# Designing a minibinder for a twin-arginine translocation pathway signal protein

A tryptophan in a loop marks the binding site on this target, the twin-arginine translocation pathway signal protein from Rhodobacterales. The site also includes aromatic and acidic residues on helices, and a second loop rich in valine and proline.

Target sequence: MPKDRVCATDTALPVTRRAALTGAAALAASLPPASSVMAGASEDPILPLYREWVQARKDWYALADLPGNEDWDSPETIEAQDREDRAFWALCDLTPCSMEGVAALAHVLWVLDGPSVVPTHPEYADQCAWPENRLLAAIWRAGSGQTGLPGAA

The starting minibinder has 64 residues and two helices: NDYEYKYYRKRFMLKLQKEYEKERKERGITSPEEIRELYREYREEYEEKFEKWWNERYGPYEDQ

Backbone model:
Amino acid sequence: MPKDRVCATDTALPVTRRAALTGAAALAASLPPASSVMAGASEDPILPLYREWVQARKDWYALADLPGNEDWDSPETIEAQDREDRAFWALCDLTPCSMEGVAALAHVLWVLDGPSVVPTHPEYADQCAWPENRLLAAIWRAGSGQTGLPGAA
Amino acid sequence: NDYEYKYYRKRFMLKLQKEYEKERKERGITSPEEIRELYREYREEYEEKFEKWWNERYGPYEDQ
């Protein structure tokens, strides 16, 4: 499961080769190689943007606890929200090339279109059982290797 | 702008969740009926705050 794949990153059509090796002792005879991940320092461009999206949201969420920020509009809050905005819209223009990148996008989409109530709400379990949410959670589990459901935040 | 409206509306729902959970915990609310009522009150408040914020940022709806 901990496999990385080179992903498409921009307007160019980068060709990524990734292979799930099988237990059938696959030999790279003369057909495409079993793996052609083009590893670099920053393999899936989704992941740095996703981490910034997560961090920026944590930052402005925590700032709500500061005295005098009851309207959620301090300069620090606005700056954090600007960082979130830049990351989010950049994520919308990219295609993941790793399972971790797929899970990141699934989490972002869960925040947008997942359950409309909090986990402590009586309707949460019912909403999580909606087919679209079950499918999205399954994608997130497969990509992240985790169990359960994506976080609301 | 439909995706922007939707995205930023969800941002206000996160604000709602934070304040709702604070009050729910402080008051020890655990019954489903009380949870539904408290969440509904917060949702109405934060939808109103979002609409105000949206209109101030993007202005009134435009005619074509």

All structures and binding changes here come from computation, not measurement. Each mutant is built from and compared with the incumbent, the best design so far, and mutations always refer to the binder.

## 1. K15M and Y46E

Binder Lys15, in the first helix, rests against target Trp72, while binder Tyr46, in the second, has no lasting target contact. How do K15M and Y46E fare?

Predicted affinity is lower. Met15 reaches target Trp60 and Tyr61 as well as Trp72, but the binder shifts and its Arg11 loses a salt bridge to target Asp85. Either mutation could be responsible.

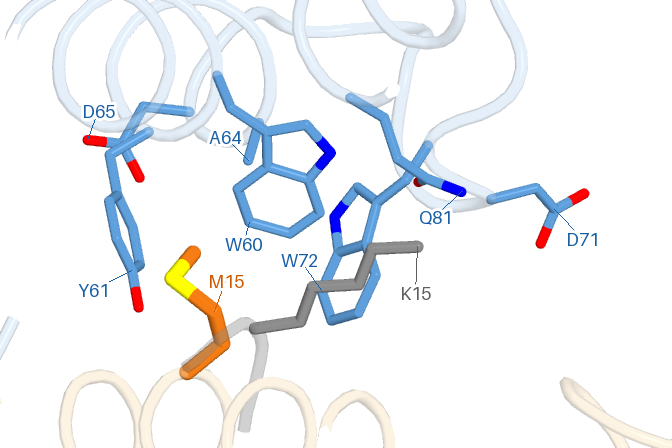
K15M, with the old side chain gray, the new one orange, and target residues including Trp60, Tyr61 and Trp72 blue. Dashes in these pictures mark polar contacts in a single prediction; the text counts only contacts that most of the models share.

## 2. K15W and I35L

What if K15W enlarges the side chain facing target Trp72, and I35L reshapes the one against target His121 and Pro122?

The mutant comes out far behind in the prediction. Trp15 touches target Trp60, Tyr61, Ala64 and Trp72 and hydrogen-bonds to Asp65, but binder Lys18 loses contacts and Leu35 misses target His121. The bulky ring may crowd its neighbors, though I35L could also contribute.

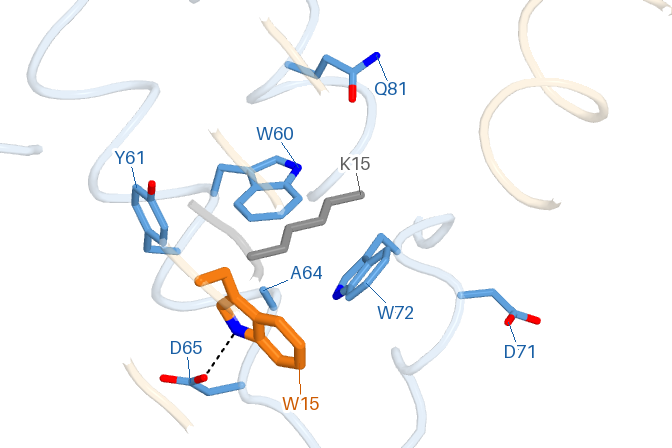
K15W beside target Trp60, Tyr61, Asp65 and Trp72.

## 3. E4Q and L14E

Binder Glu4 touches target Trp89, and binder Leu14 lies against target Trp60 and Tyr61. What follows from E4Q and L14E?

Predicted affinity decreases. Gln4 hydrogen-bonds to target Asp85 and Glu14 pairs with target Arg57, but the binder moves. Its Arg11 loses the Asp85 salt bridge and approaches the like charge of Arg57, which may outweigh the gains.

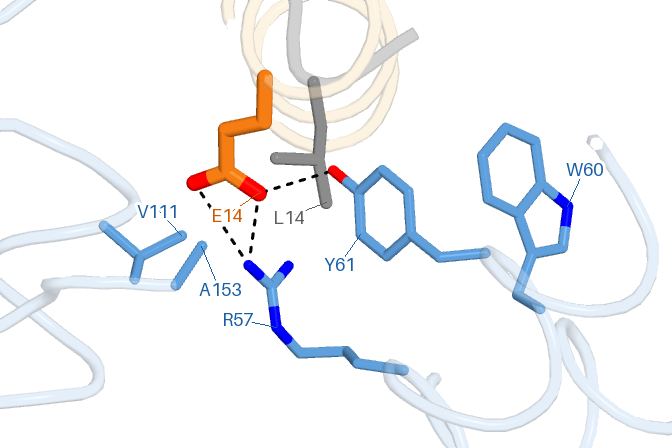
L14E near target Arg57, Trp60 and Tyr61.

## 4. E21Y and R36K

At the target's second loop, Thr120 hydrogen-bonds to binder Glu21 and Pro122 touches binder Arg36. What do E21Y and R36K do?

They are predicted to diminish binding greatly. The mutant cannot be placed reliably, so contacts offer no explanation.

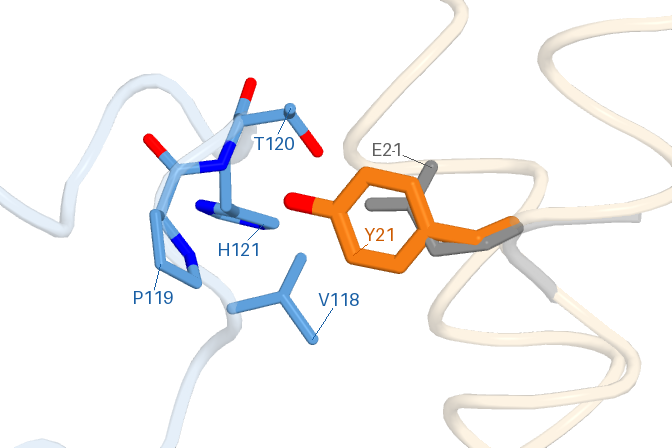
E21Y overlaid on the incumbent's pose, near target Val118, Thr120 and His121.

## 5. Y20S and E21D

Binder Tyr20 covers target Val118, beside the bond from binder Glu21 to target Thr120. How does shortening both, through Y20S and E21D, affect the prediction?

This mutant ranks lower. Asp21 keeps the hydrogen bond, but Ser20 and binder Tyr39 both lose contact with Val118. Uncovering that nonpolar side chain plausibly costs more than binder Gln17 gains through new bonds to the target backbone.

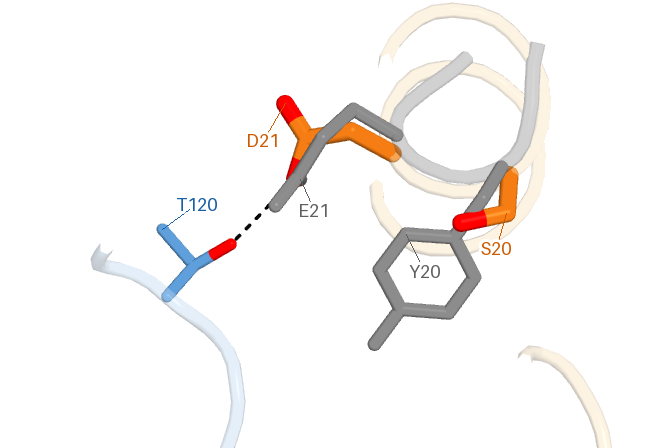
E21D and Y20S near target Thr120, with the old binder overlaid on the new pose.

## 6. K15M and R57N

Binder Lys15 leans on target Trp72, whereas the binder's own Arg57 has no regular target partner. What happens when K15M is paired with R57N?

Predicted affinity increases, and both mutations pass into the new incumbent. Met15 spans target Trp60 and Trp72, and binder Tyr7 moves its hydrogen bond from target Glu84 to Asp85. Flexible, nonpolar methionine probably suits the two rings. Since mutant 1 also carries Met15, however, the partner matters: Y46E may hurt, R57N may help, or both.

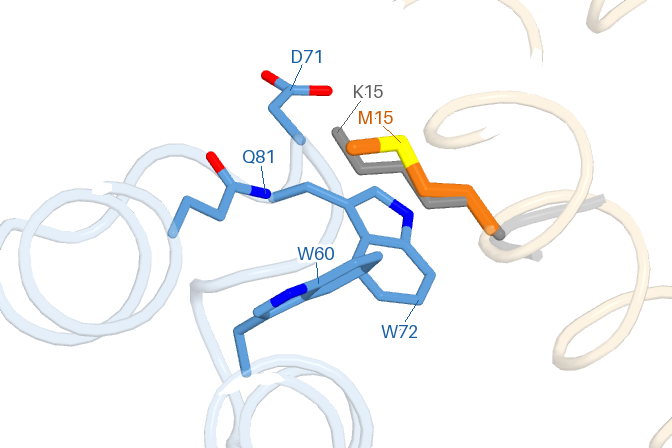
K15M with target Trp60, Asp71, Trp72 and Gln81.

## 7. R11E and L14G

Binder Arg11 forms salt bridges with target Glu84 and Asp85 and, like binder Leu14, touches target Trp60. Where do R11E and L14G leave the design?

It falls far behind in the prediction, with no dependable placement. Glutamate would put a negative charge against two acids, while glycine removes packing and tends to destabilize helices. Either could explain the loss.

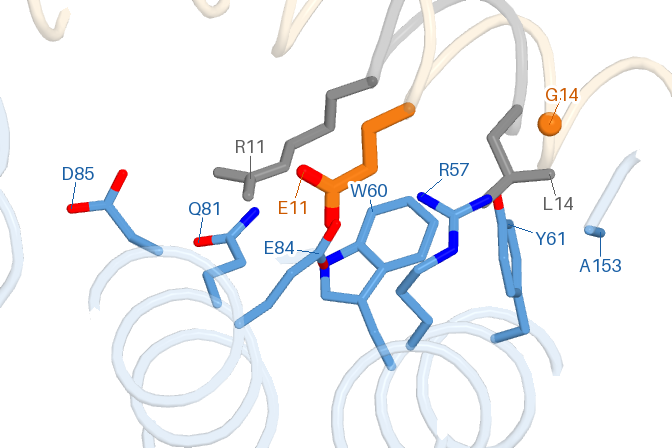
R11E and L14G with target Trp60, Tyr61, Glu84 and Asp85.

## 8. R24E and R36D

Binder Arg24 and Arg36 lie against target Thr120 and Pro122, respectively. What comes of reversing both charges with R24E and R36D?

Predicted affinity is much lower. Neither acid keeps a stable contact, the binder shifts, and its Tyr20 leaves target Val118. The shorter side chains probably cannot cover the loop as arginine does, and target Glu123 may repel them.

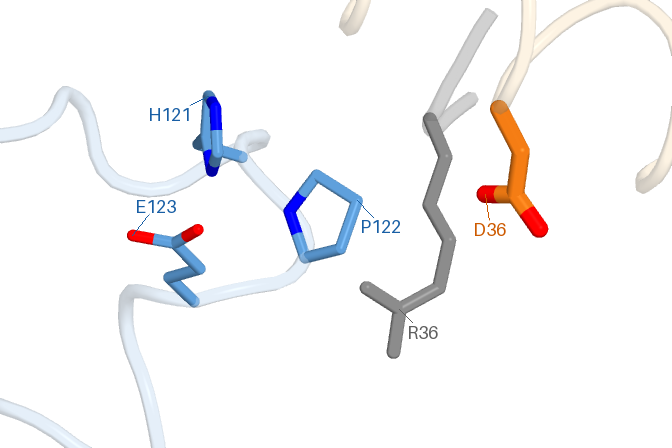
R36D beside target His121, Pro122 and Glu123.

## 9. Y7N and R36K

Binder Tyr7 meets target Asp85, Phe88 and Leu112, while binder Arg36 meets target Pro122. How does a mutant with Y7N and R36K compare?

It ranks far lower. Asn7 hydrogen-bonds to target Arg57 and Glu84 and still touches Leu112, but loses Phe88. Lys36 makes no lasting contact, and the binder moves. New polar bonds apparently fail to replace the lost packing, though the blame cannot be divided between the mutations.

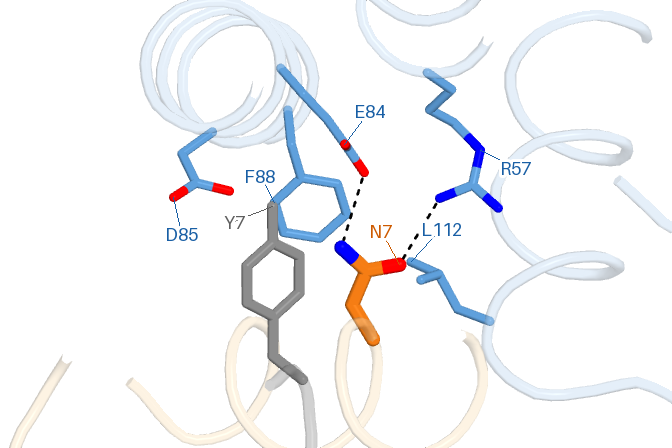
Y7N among target Arg57, Glu84, Phe88 and Leu112.

## 10. K18Y and E62G

Binder Lys18 touches target Tyr61, Ala64 and Trp72, bonds to the Tyr61 backbone and forms a salt bridge with Asp65. Glu62, in the binder's tail, has no consistent contact. What is the effect of K18Y and E62G?

The pair is predicted to boost binding, and this mutant becomes the incumbent. Tyr18 lies against all four target residues and hydrogen-bonds to Asp65, while binder Glu19 gains a bond to target Trp72. Tyrosine likely suits this mixed patch by offering both a broad ring and a hydroxyl, although a contribution from E62G cannot be excluded.

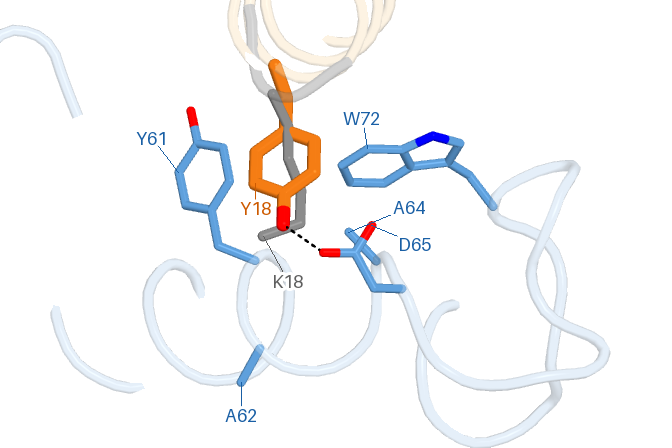
K18Y with target Tyr61, Ala64, Asp65 and Trp72.

## 11. Y7E and I35K

Binder Tyr7 now contacts target Asp85, Phe88 and Trp89, and binder Ile35 sits on target His121 and Pro122. What if Y7E and I35K put charges there?

Predicted affinity decreases sharply, and no trustworthy pose emerges. Plausibly Glu7 sacrifices ring packing and repels Asp85, while Lys35 fits the loop less well than compact, nonpolar isoleucine.

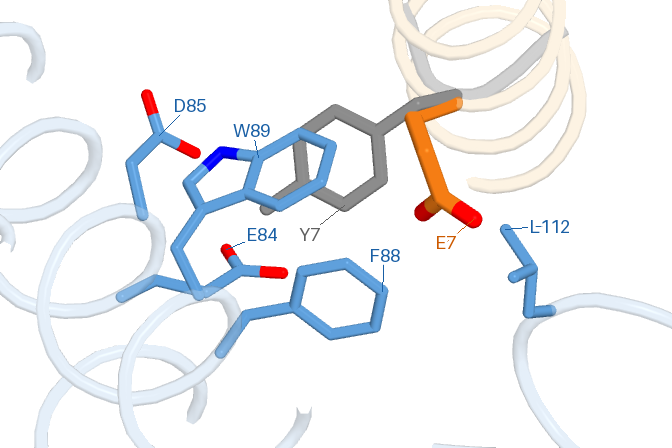
Y7E overlaid on the incumbent's pose, near target Asp85, Phe88 and Trp89.

## 12. D2N and Y58F

Neither Asp2 nor Tyr58 of the binder steadily touches the target. How does removing a charge with D2N and a hydroxyl with Y58F play out?

Predicted affinity is about the same, and the incumbent stays. The replacements also lack stable contacts, which probably explains the tie.

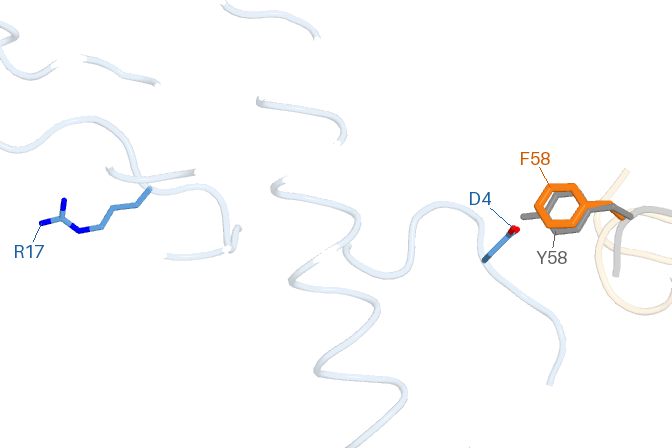
Y58F with target Asp4 and Arg17.

## 13. Y58F and P60D

Binder Pro60 follows the second helix and, like Tyr58, has no regular target partner. What do Y58F and P60D bring?

The mutant ranks about level and is not kept. Neither new residue engages the target, suggesting that this end of the binder tolerates change.

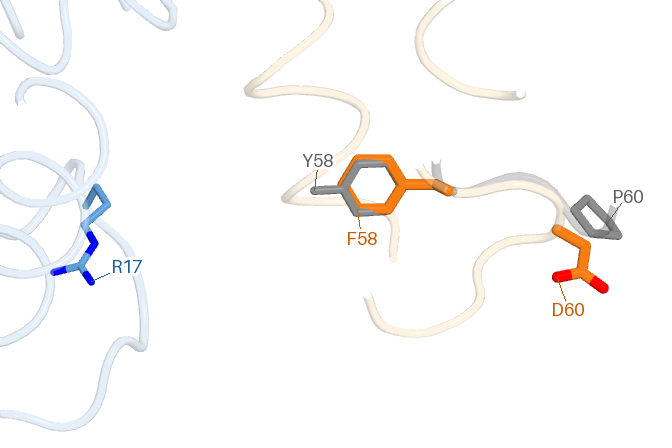
Y58F and P60D with target Arg17.

## 14. L14D and Y58F

In the incumbent, Leu14 rests on target Trp60 and Tyr58 lies outside the interface. How do L14D and Y58F fare together?

Predicted binding hardly changes, so the incumbent remains. Asp14 keeps the Trp60 contact and adds a salt bridge to target Arg57, perhaps just repaying the cost of partly burying a charge. The loss in mutant 3 may therefore reflect glutamate's length, E4Q or the earlier background, rather than negative charge itself.

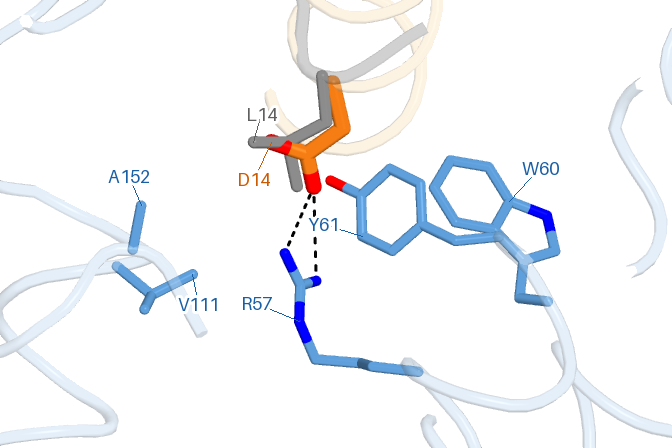
L14D near target Arg57, Trp60 and Tyr61.

## 15. Y3P and L14N

Binder Tyr3 only grazes target Trp89, while binder Leu14 contacts target Trp60. What results from Y3P and L14N?

The prediction is roughly a tie, and neither mutation is carried forward. Both replacements keep those contacts, and binder Lys6 gains packing against target Asp113. Position 14 apparently does not require a nonpolar side chain.

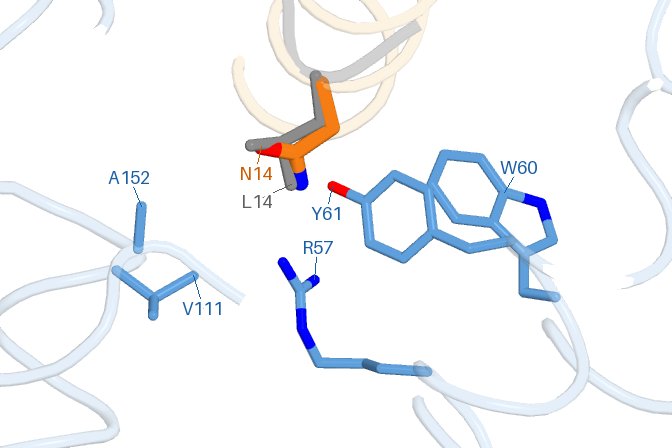
L14N beside target Arg57, Trp60 and Val111.

## 16. Y3P and G62P

Binder Tyr3 brushes target Trp89, and binder Gly62 has no lasting contact. What happens when Y3P and G62P put proline near both ends?

Predicted affinity holds about steady, leaving the incumbent in place. Pro3 still skims Trp89 and Pro62 stays off the interface. Proline is probably tolerated because these positions lie in a helix's first turn and in the tail.

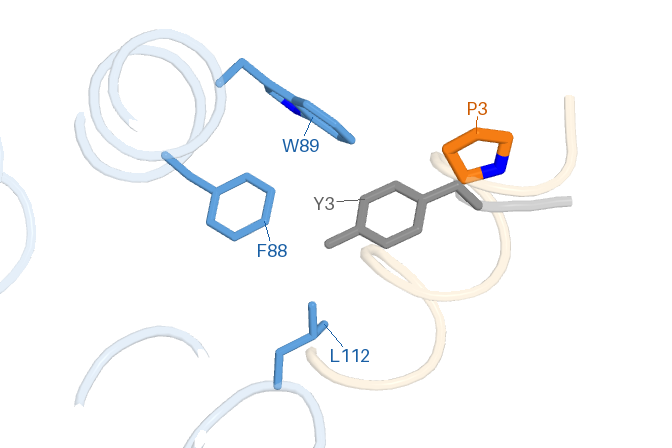
Y3P near target Phe88, Trp89 and Leu112.

## 17. N1M and Y20F

Binder Asn1 has no stable target partner, whereas binder Tyr20 covers target Val118. Where does a mutant with N1M and Y20F rank?

It ranks about even with the incumbent, which is retained. Met1 finds no partner, and Phe20 keeps the Val118 contact. Together with mutant 5, this suggests that the ring matters more than its hydroxyl.

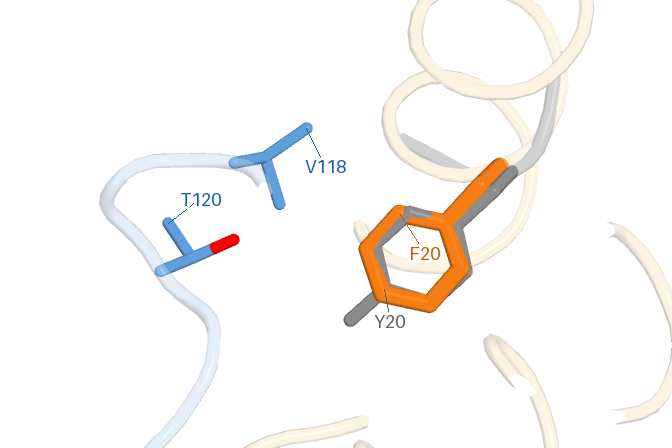
Y20F beside target Val118 and Thr120.

## What this target wants from a binder

The best design overall is mutant 10, which carries K15M, K18Y, R57N and E62G. Its interface is confidently modelled, and its predicted affinity is far higher than that of the starting design.

Final sequence: NDYEYKYYRKRFMLMLQYEYEKERKERGITSPEEIRELYREYREEYEEKFEKWWNENYGPYGDQ

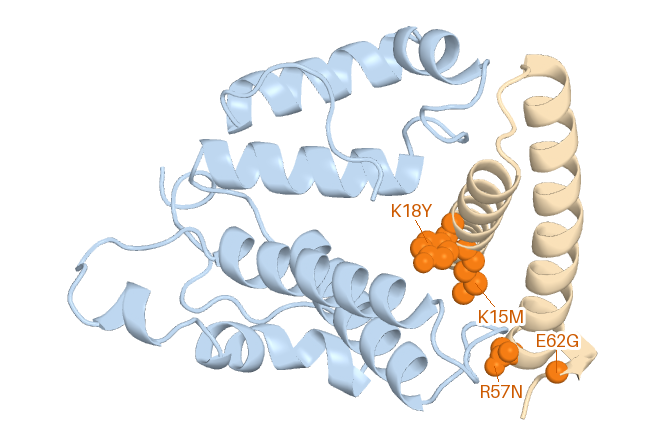
The final complex, with the target pale blue, the binder pale orange and side chains that differ from the start as orange spheres.

Because mutations come in pairs, preferences at single positions are inferences. Along the binder's first helix, the predictions favor tyrosine at 7 against target Asp85, Phe88 and Trp89, and arginine at 11 against target Glu84 and Asp85. Around target Trp72, they favor flexible, nonpolar methionine at binder position 15 and tyrosine at 18, whose hydroxyl can reach target Asp65.

At the target's loop from Val118 to Pro122, the favored binder offers an aromatic ring at 20, a hydrogen-bond acceptor at 21, isoleucine at 35 and arginines at 24 and 36. Binder position 14 accepts leucine, aspartate or asparagine, and the chain ends tolerate several changes.

The predictions argue against acids at binder positions 7, 11, 24 and 36, tryptophan at 15, and small polar replacements for the rings at 7 and 20. Even lysine at 36 appears only in mutants that rank far lower. A new hydrogen bond or salt bridge seems to be worth little when established contacts are lost alongside it.